# A minibinder for a cyanobacterial peptidoglycan-binding protein

A valine on a helix, within reach of two different binder helices, was the landmark of this site. Beyond it lay a lysine and a methionine, and to one side a glycine-rich loop. The target was a peptidoglycan-binding protein from Cyanophyceae, possibly one domain of it, and the binder was a 78-residue miniprotein. All structures and binding effects described here were computed, not measured.

Target sequence: MVYSLSQFKAVLNGLGYNLGPDGHGGNYGNLLDSYTQAAIYEFQTEHRLPSTGVLDSATIEKARQLVRNLQHSLNLAVNAQLPVNEFYGVNTVKAVMQFQKTYDLPITGIAGYAVRKCLDNIVKQQLRQQLNSQRVSV

Starting binder: MSEKEFKSEEARKAYEEYKKAVEKLEELIKKAGGKIKEEDVEEAEDILLSFIAKFPPGVNKEEFLEELLKLFDNLLKQ

Structure prediction before any mutation:
Amino acid sequence: MVYSLSQFKAVLNGLGYNLGPDGHGGNYGNLLDSYTQAAIYEFQTEHRLPSTGVLDSATIEKARQLVRNLQHSLNLAVNAQLPVNEFYGVNTVKAVMQFQKTYDLPITGIAGYAVRKCLDNIVKQQLRQQLNSQRVSV
Amino acid sequence: MSEKEFKSEEARKAYEEYKKAVEKLEELIKKAGGKIKEEDVEEAEDILLSFIAKFPPGVNKEEFLEELLKLFDNLLKQ
Repeated sequence: MVYSLSQFKAVLNGLGYNLGPDGHGGNYGNLLDSYTQAAIYEFQTEHRLPSTGVLDSATIEKARQLVRNLQHSLNLAVNAQLPVNEFYGVNTVKAVMQFQKTYDLPITGIAGYAVRKCLDNIVKQQLRQQLNSQRVSV
Repeated sequence: MSEKEFKSEEARKAYEEYKKAVEKLEELIKKAGGKIKEEDVEEAEDILLSFIAKFPPGVNKEEFLEELLKLFDNLLKQ
């Protein structure tokens, strides 16, 4: 599965990367602007990819993996019932807002690093409690 | 209806961007004439996601987001 440029920009934006003053919707045509290239560079650096600012298949696959993990984690943490489709669309925005509201975070619809870290910790905590319950039944 | 009073320049800017997003969504619905295509849904999604992207962390836009989501859901029922 391959993102369109618009879908990829929506993913970067949803993961908390700055796409400049016009954000996701300010780019016309198929060319990457300097704001989007800077966001790609930051994404690549944070995820230990070749930091070129150029959209490549490794960058796309990492973005897909992060959104897949986010959607799975939201389904576990708040029973969001998301299709795990790797697109950061309106349904993912709604699920992120539900998580943020439930855990008293700013309700933004953006799953930036801090939000994803909090979500991962919640899911880990739930798994530990489930494993402890199973152990006690011995 | 009376015009909303704002506590800060950031709040006023957020309200203005919300109004622009509402106008774009309403115009999309009108142009589609009750026959919403997948392309129209993608455009509506881009409008909402672009609104979210325009504000730094800490700007309270929850009520605006909830209203835009209601409008988006109404579009899907067309």

The starting design met the target through its second and third helices. Each trial mutated the binder and was compared with the parent, meaning the best design up to that point.

## Helix 3 and its surroundings

Trial 1 changed Asp73 to Tyr, replacing a salt bridge to the target's Lys94. The mutation was predicted to be beneficial, and this design became the parent. Tyr73 packed against the target's Val90 and Lys94 and hydrogen-bonded to Asn91, while binder Leu48 and Ala53 picked up target Val90 and Gly23, respectively. A ring lying along the lysine's hydrocarbon stem was probably worth more than an exposed charge pair.

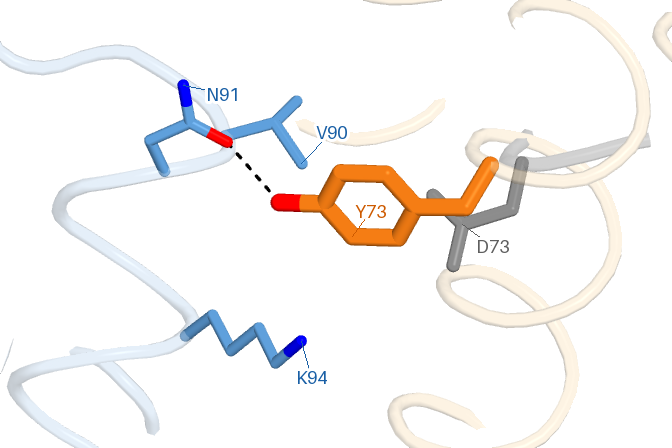
Asp73 to Tyr beside Val90, Asn91 and Lys94, with the old side chain gray, the new one orange and target residues blue. Throughout, dashed lines are the polar contacts of just the one model drawn; the description keeps to bonds found in a majority of the models.

Trial 2 combined Pro57 to Lys, Glu66 to Phe and Leu69 to Trp. Pro57 had grazed the target's Thr108 and Ile110, Glu66 had grazed Met97 and Lys101, and Leu69 had rested on Lys94 and Met97. Predicted binding was sharply reduced, and the parent stayed. The model could not place the variant reliably. Crowding by Trp69 or a loop loosened by losing its proline were possible causes, but neither was tested alone.

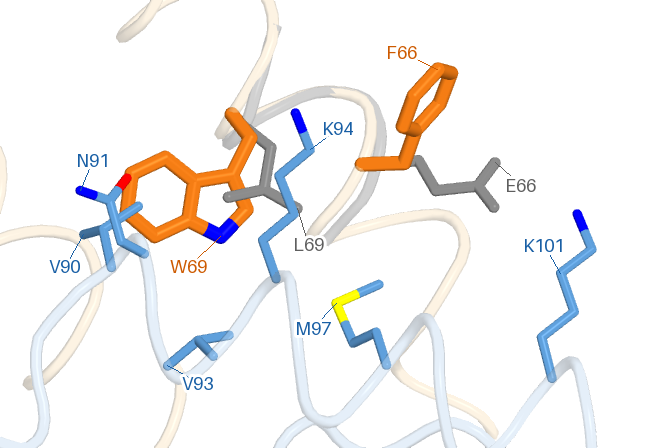
Leu69 to Trp and Glu66 to Phe, overlaid on the parent's pose near target Val90, Lys94, Met97 and Lys101.

Trial 3 made Ser50 to Tyr, Pro57 to Asn and Tyr73 to Val. Ser50 had brushed the target's His24 and Gly25, Pro57 had brushed Thr108 and Ile110, and Tyr73 had engaged Val90, Asn91 and Lys94. This variant came out far behind in the prediction and was dropped. No dependable complex emerged. Valine could not supply the tyrosine's hydrogen bond, though the other mutations may also have contributed.

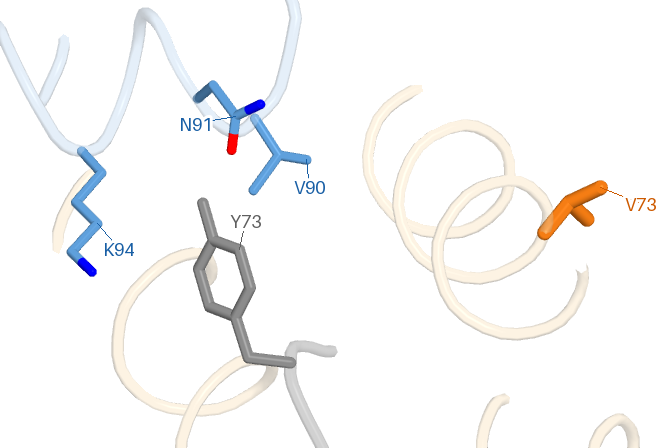
Tyr73 to Val, overlaid on the parent's pose near target Val90, Asn91 and Lys94.

## The margins of the interface

Trial 4 tested Asp46 to Ser, at a position lightly touching the target's Ser6 and His24. The change was predicted to be neutral and was not kept. Ser46 made only glancing contact with target His24, Gly26 and Asn27, suggesting that the charge here mattered little.

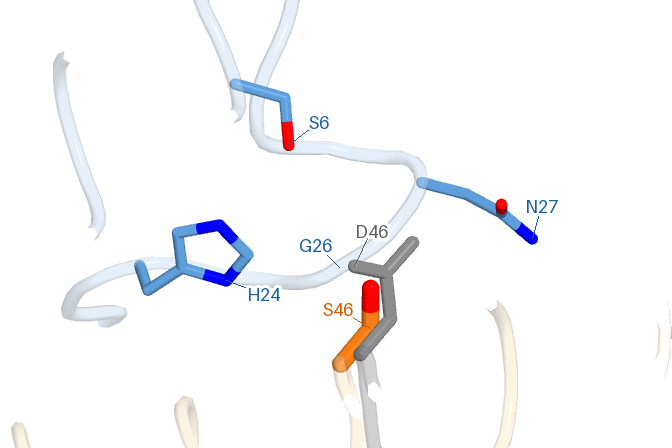
Asp46 to Ser near target Ser6, His24, Gly26 and Asn27.

Trial 5 changed Glu66 to Trp, where the glutamate had only just reached the target's Met97 and Lys101. Predicted binding was greatly improved, and the variant became the parent. Trp66 packed against Met97. Methionine pairs well with aromatic rings, and the broad indole probably covered nonpolar surface that glutamate had left exposed. The result also made aromatic character at position 66 an unlikely explanation for trial 2.

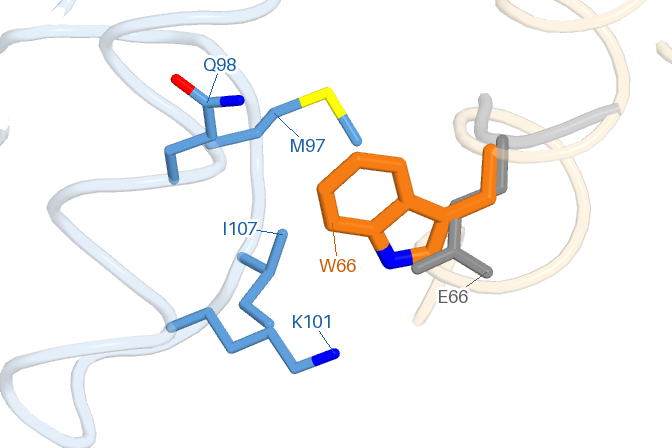
Glu66 to Trp with target Met97, Gln98, Lys101 and Ile107.

Trial 6 brought together Leu28 to Ile, Asp46 to Ser and Phe72 to Tyr. Leu28, in helix 1, had no stable target contact. In this parent Asp46 hydrogen-bonded to the target's His24, and Phe72 lay on Val90. The set was predicted to improve binding, and all three mutations were carried forward. Ile28 stayed off the target, Ser46 skimmed Gly26, and Tyr72 kept Val90. Binder Trp66 gained target Ile107, while binder Glu45 lost Gly89. These small shifts did not clearly explain the gain or single out a mutation.

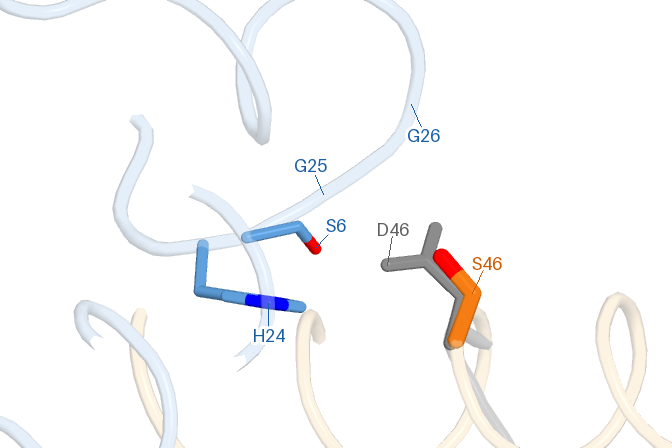
Asp46 to Ser beside target Ser6, His24, Gly25 and Gly26.

## Helix 2 along Val90 and Val93

Trial 7 changed Glu45 to Arg. The glutamate had packed on the target's Val90 and hydrogen-bonded to its backbone. The model rated the variant much less likely to bind, and it was discarded. Its placement on the target was uncertain. A carboxylate can accept a hydrogen bond from a backbone amide, a role that arginine's side chain presumably could not fill.

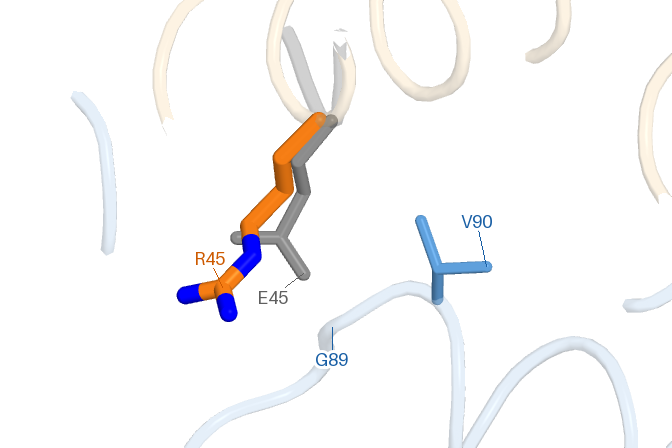
Glu45 to Arg, overlaid on the parent's pose at target Gly89 and Val90.

Trial 8 made Ile52 to Pro, at a residue nestled against the target's Val93 and Ile110. This was predicted to be strongly deleterious, so Ile52 remained. No reliable binding mode was found. Proline probably distorted helix 2 as well as shortening its nonpolar reach.

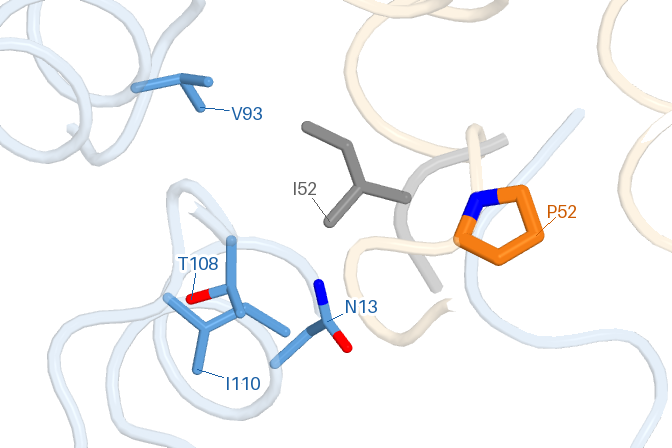
Ile52 to Pro, overlaid on the parent's pose among target Asn13, Val93, Thr108 and Ile110.

Trial 9 joined Ile52 to Val with Trp66 to Glu and Tyr73 to Asp. On the target, Ile52 had contacted Val93 and Ile110, Trp66 had covered Met97 and Ile107, and Tyr73 had met Val90, Asn91 and Lys94. Predicted binding was reduced, and the parent was retained. Val52 kept both partners, Glu66 hardly reached Met97, and Asp73 restored the salt bridge to Lys94. Given trials 1 and 5, losing the two rings was the likeliest cause.

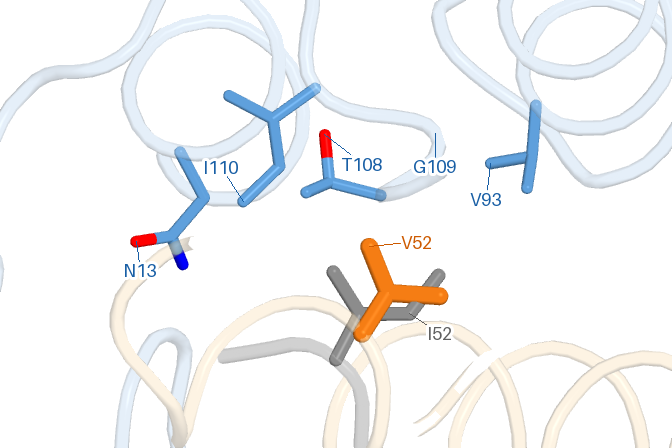
Ile52 to Val with target Asn13, Val93, Thr108, Gly109 and Ile110.

Trial 10 changed Leu49 to Asp, removing a side chain that sat against the target's Gly89. The mutation was predicted to impair binding severely and was rejected. The model gave no trustworthy arrangement of the two proteins. Aspartate probably paid heavily for shedding water in a spot suited to hydrocarbon.

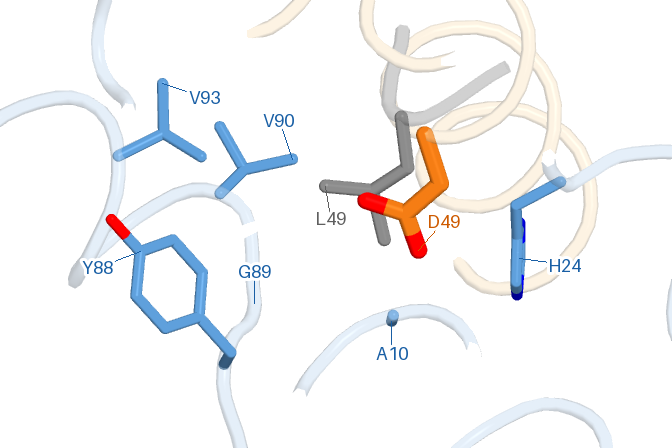
Leu49 to Asp, overlaid on the parent's pose near target His24, Tyr88, Gly89, Val90 and Val93.

## Where the two helices meet the target

Trial 11 combined Ser50 to Tyr, Leu69 to Phe and Tyr72 to Trp. Ser50 had lightly touched the target's His24 and Gly25, Leu69 had packed on Lys94 and Met97, and Tyr72 on Val90. In the prediction the variant fell far behind the parent, which was kept. Tyr50 lay on Gly25, Phe69 added Val90, and Trp72 held Val90. However, binder Ile52, Ala53 and Tyr73 lost target Ile110, Gly23 and Val90, respectively. The combined bulk may have pushed neighbouring residues out of place.

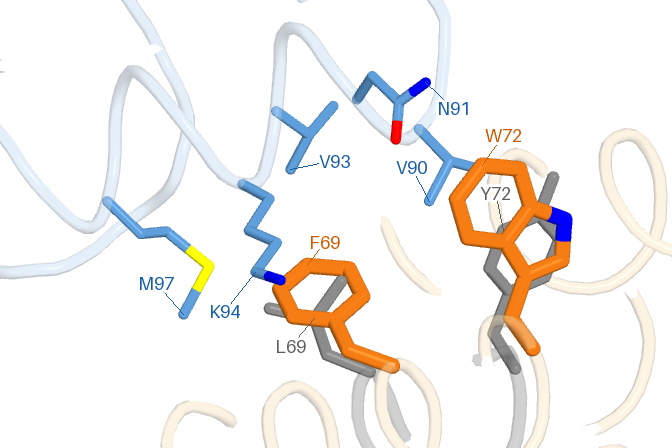
Leu69 to Phe and Tyr72 to Trp against target Val90, Asn91, Val93, Lys94 and Met97.

Trial 12 made Ile52 to Val, Leu65 to Phe and Trp66 to Glu. Their target partners had been Val93 and Ile110 for Ile52, Met97 and Thr108 for Leu65, and Met97 and Ile107 for Trp66. By the model, this design was less likely to bind, and it was set aside. Val52 kept only Val93, Phe65 spanned Val93, Lys94 and Met97, and Glu66 had no lasting partner. Binder Lys61 gained target Met97 and a backbone hydrogen bond to Thr108, and binder Leu49 gained Val90. Meanwhile binder Leu69 lost Met97, and Tyr73 lost its packing on Val90 and Lys94. The new contacts apparently did not make up for the old ones.

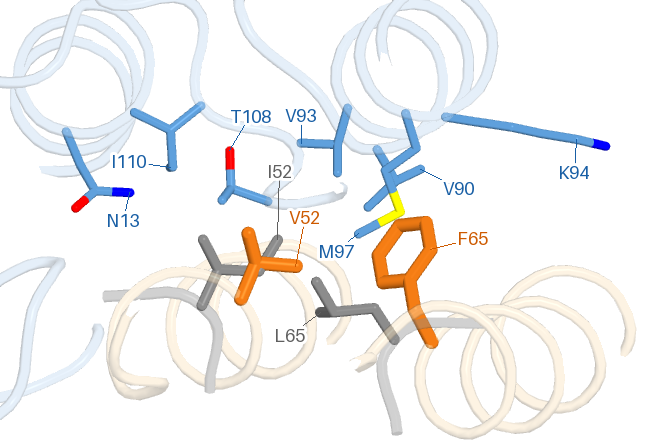
Leu65 to Phe and Ile52 to Val near target Val93, Lys94, Met97, Thr108 and Ile110.

Trial 13 changed Glu45 to Ile, again at the residue that packed on the target's Val90 and bonded to its backbone. Predicted binding dropped steeply, and Glu45 stayed. The variant could not be positioned with confidence. Isoleucine offered nonpolar surface but, like arginine, no side-chain acceptor, which strengthened the inference that the hydrogen bond mattered.

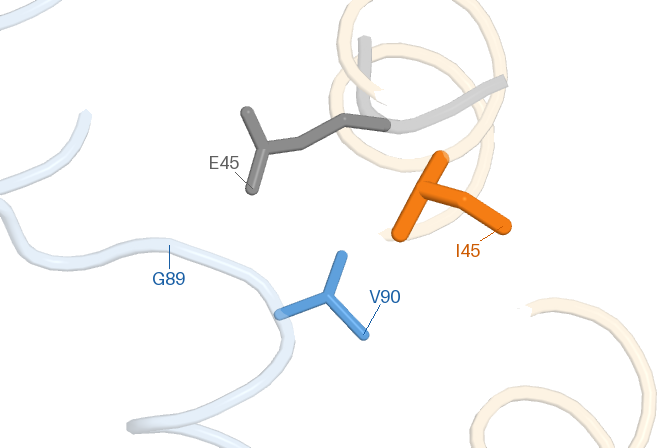
Glu45 to Ile, overlaid on the parent's pose beside target Gly89 and Val90.

Trial 14 grouped Leu65 to Phe, Trp66 to Glu and Tyr73 to Asp. Leu65 had touched the target's Met97 and Thr108, Trp66 had touched Met97 and Ile107, and Tyr73 had touched Val90, Asn91 and Lys94. The combination was predicted to be highly deleterious and went no further. The binder shifted on the target. Phe65 packed on Val93 and Met97, but Glu66 and Asp73 held no steady contacts, and binder Leu69 left Met97. Without either ring, helix 3 may have been too loosely anchored to accommodate the larger residue at 65.

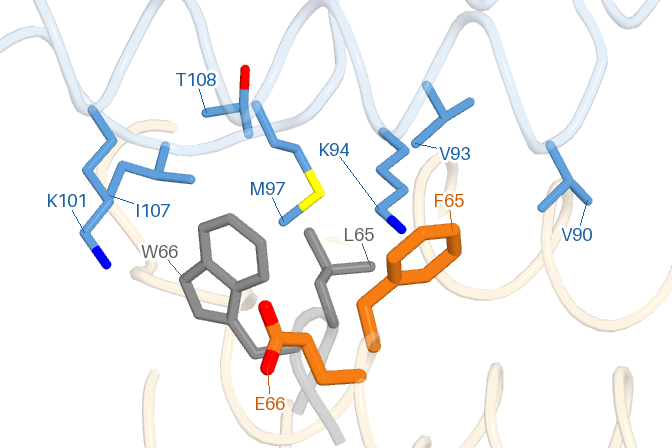
Leu65 to Phe and Trp66 to Glu near target Val93, Lys94, Met97, Lys101 and Ile107.

## The glycine-rich loop

Trial 15 made Leu48 to Ile, Ala53 to Glu and Lys54 to Glu. Leu48 had packed on the target's Val90, Ala53 on Asn13, Gly23 and His24, and Lys54 had grazed Pro21 and Asp22. This design was much less likely to bind, according to the model, and was not adopted. No convincing complex was obtained. New negative charges near Asp22 may have been unfavorable, although Ile48 could not be excluded as a cause.

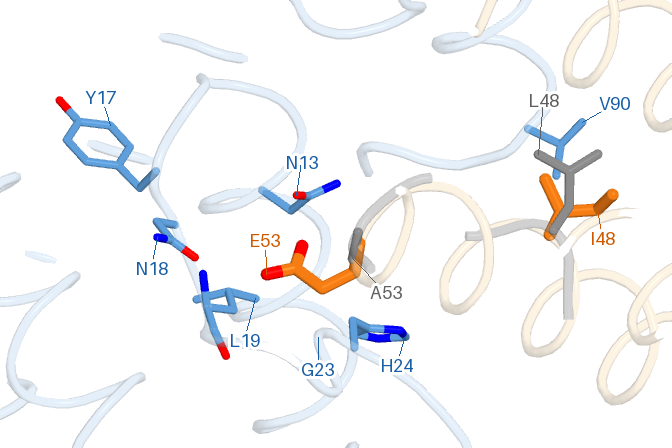
Ala53 to Glu and Leu48 to Ile, overlaid on the parent's pose near target Asn13, Leu19, Gly23, His24 and Val90.

Trial 16 combined Ile52 to Leu, Ala53 to Met and Phe64 to Tyr. Ile52 had rested on the target's Val93 and Ile110, Ala53 on Asn13, Gly23 and His24, and Phe64 had no regular target partner. The variant came out ahead in the prediction and became the parent. Leu52 kept the same partners, and Tyr64 stayed off the target. Met53 packed among target Lys9, Asn13, Leu19, Gly26, Asn27 and Tyr28. Binder Ser46 and Leu49 also gained Tyr28, while binder Leu65 lost Thr108. A flexible methionine fitting against the loop was a plausible reason, but that mutation was not isolated.

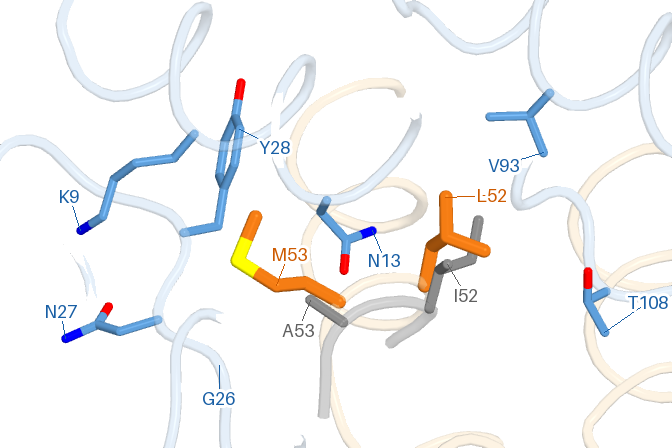
Ala53 to Met and Ile52 to Leu with target Lys9, Asn13, Gly26, Asn27, Tyr28 and Val93.

Trial 17 changed Met53 to Tyr, at the residue lying between the target's Lys9 and Asn13 and its Leu19 to Tyr28 loop. Predicted binding was reduced, so Met53 was retained. Tyr53 packed on target Asn13, Gly14, His24 and Ile110 and hydrogen-bonded to the Gly14 backbone. Binder Ser46 lost Tyr28, and Leu52 lost Ile110. The rigid ring apparently could not follow methionine's path, and its hydrogen bond did not compensate.

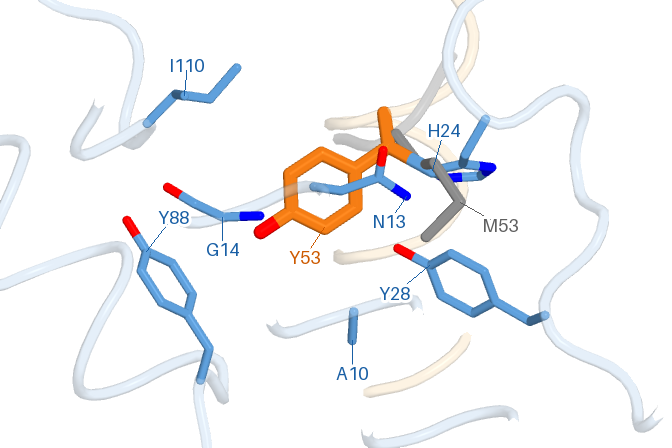
Met53 to Tyr near target Asn13, Gly14, His24, Tyr28 and Ile110.

## The design and the site

The best design came from trial 16. It carried Ile28, Ser46, Leu52, Met53, Tyr64, Trp66, Tyr72 and Tyr73 as its changes from the start. Its predicted binding was far better than the starting design's, and its interface was modelled with confidence.

Final binder: MSEKEFKSEEARKAYEEYKKAVEKLEEIIKKAGGKIKEEDVEEAESILLSFLMKFPPGVNKEEYLWELLKLYYNLLKQ

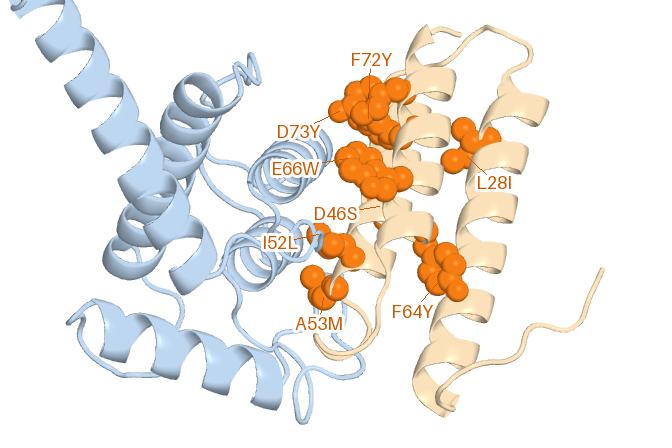
The final complex, with the target pale blue, the binder pale orange and side chains that differ from the start as orange spheres.

The predictions favored a largely nonpolar face over the target's Val90, Val93, Lys94 and Met97. On binder helix 3, the clearest preferences were tryptophan at 66, covering target Met97 and Ile107, and tyrosine at 73, lying on Val90 and Lys94 and bonding to Asn91. Binder Leu65, Leu69 and Tyr72 completed that face. On helix 2, the predictions favored Glu45 for the target's Val90 backbone, aliphatic residues at 48, 49 and 52, and flexible Met53 against the loop bearing target Tyr28. Position 46 accepted either aspartate or serine.

The predictions disfavored replacing Glu45 with arginine or isoleucine, and placing aspartate at 49, proline at 52 or tyrosine at 53. They also disfavored returning 66 and 73 to acidic residues. Larger rings at 50, 65, 69 and 72, acids at 53 and 54, and replacement of Pro57 appeared only in unfavorable combinations, so their individual effects remained uncertain.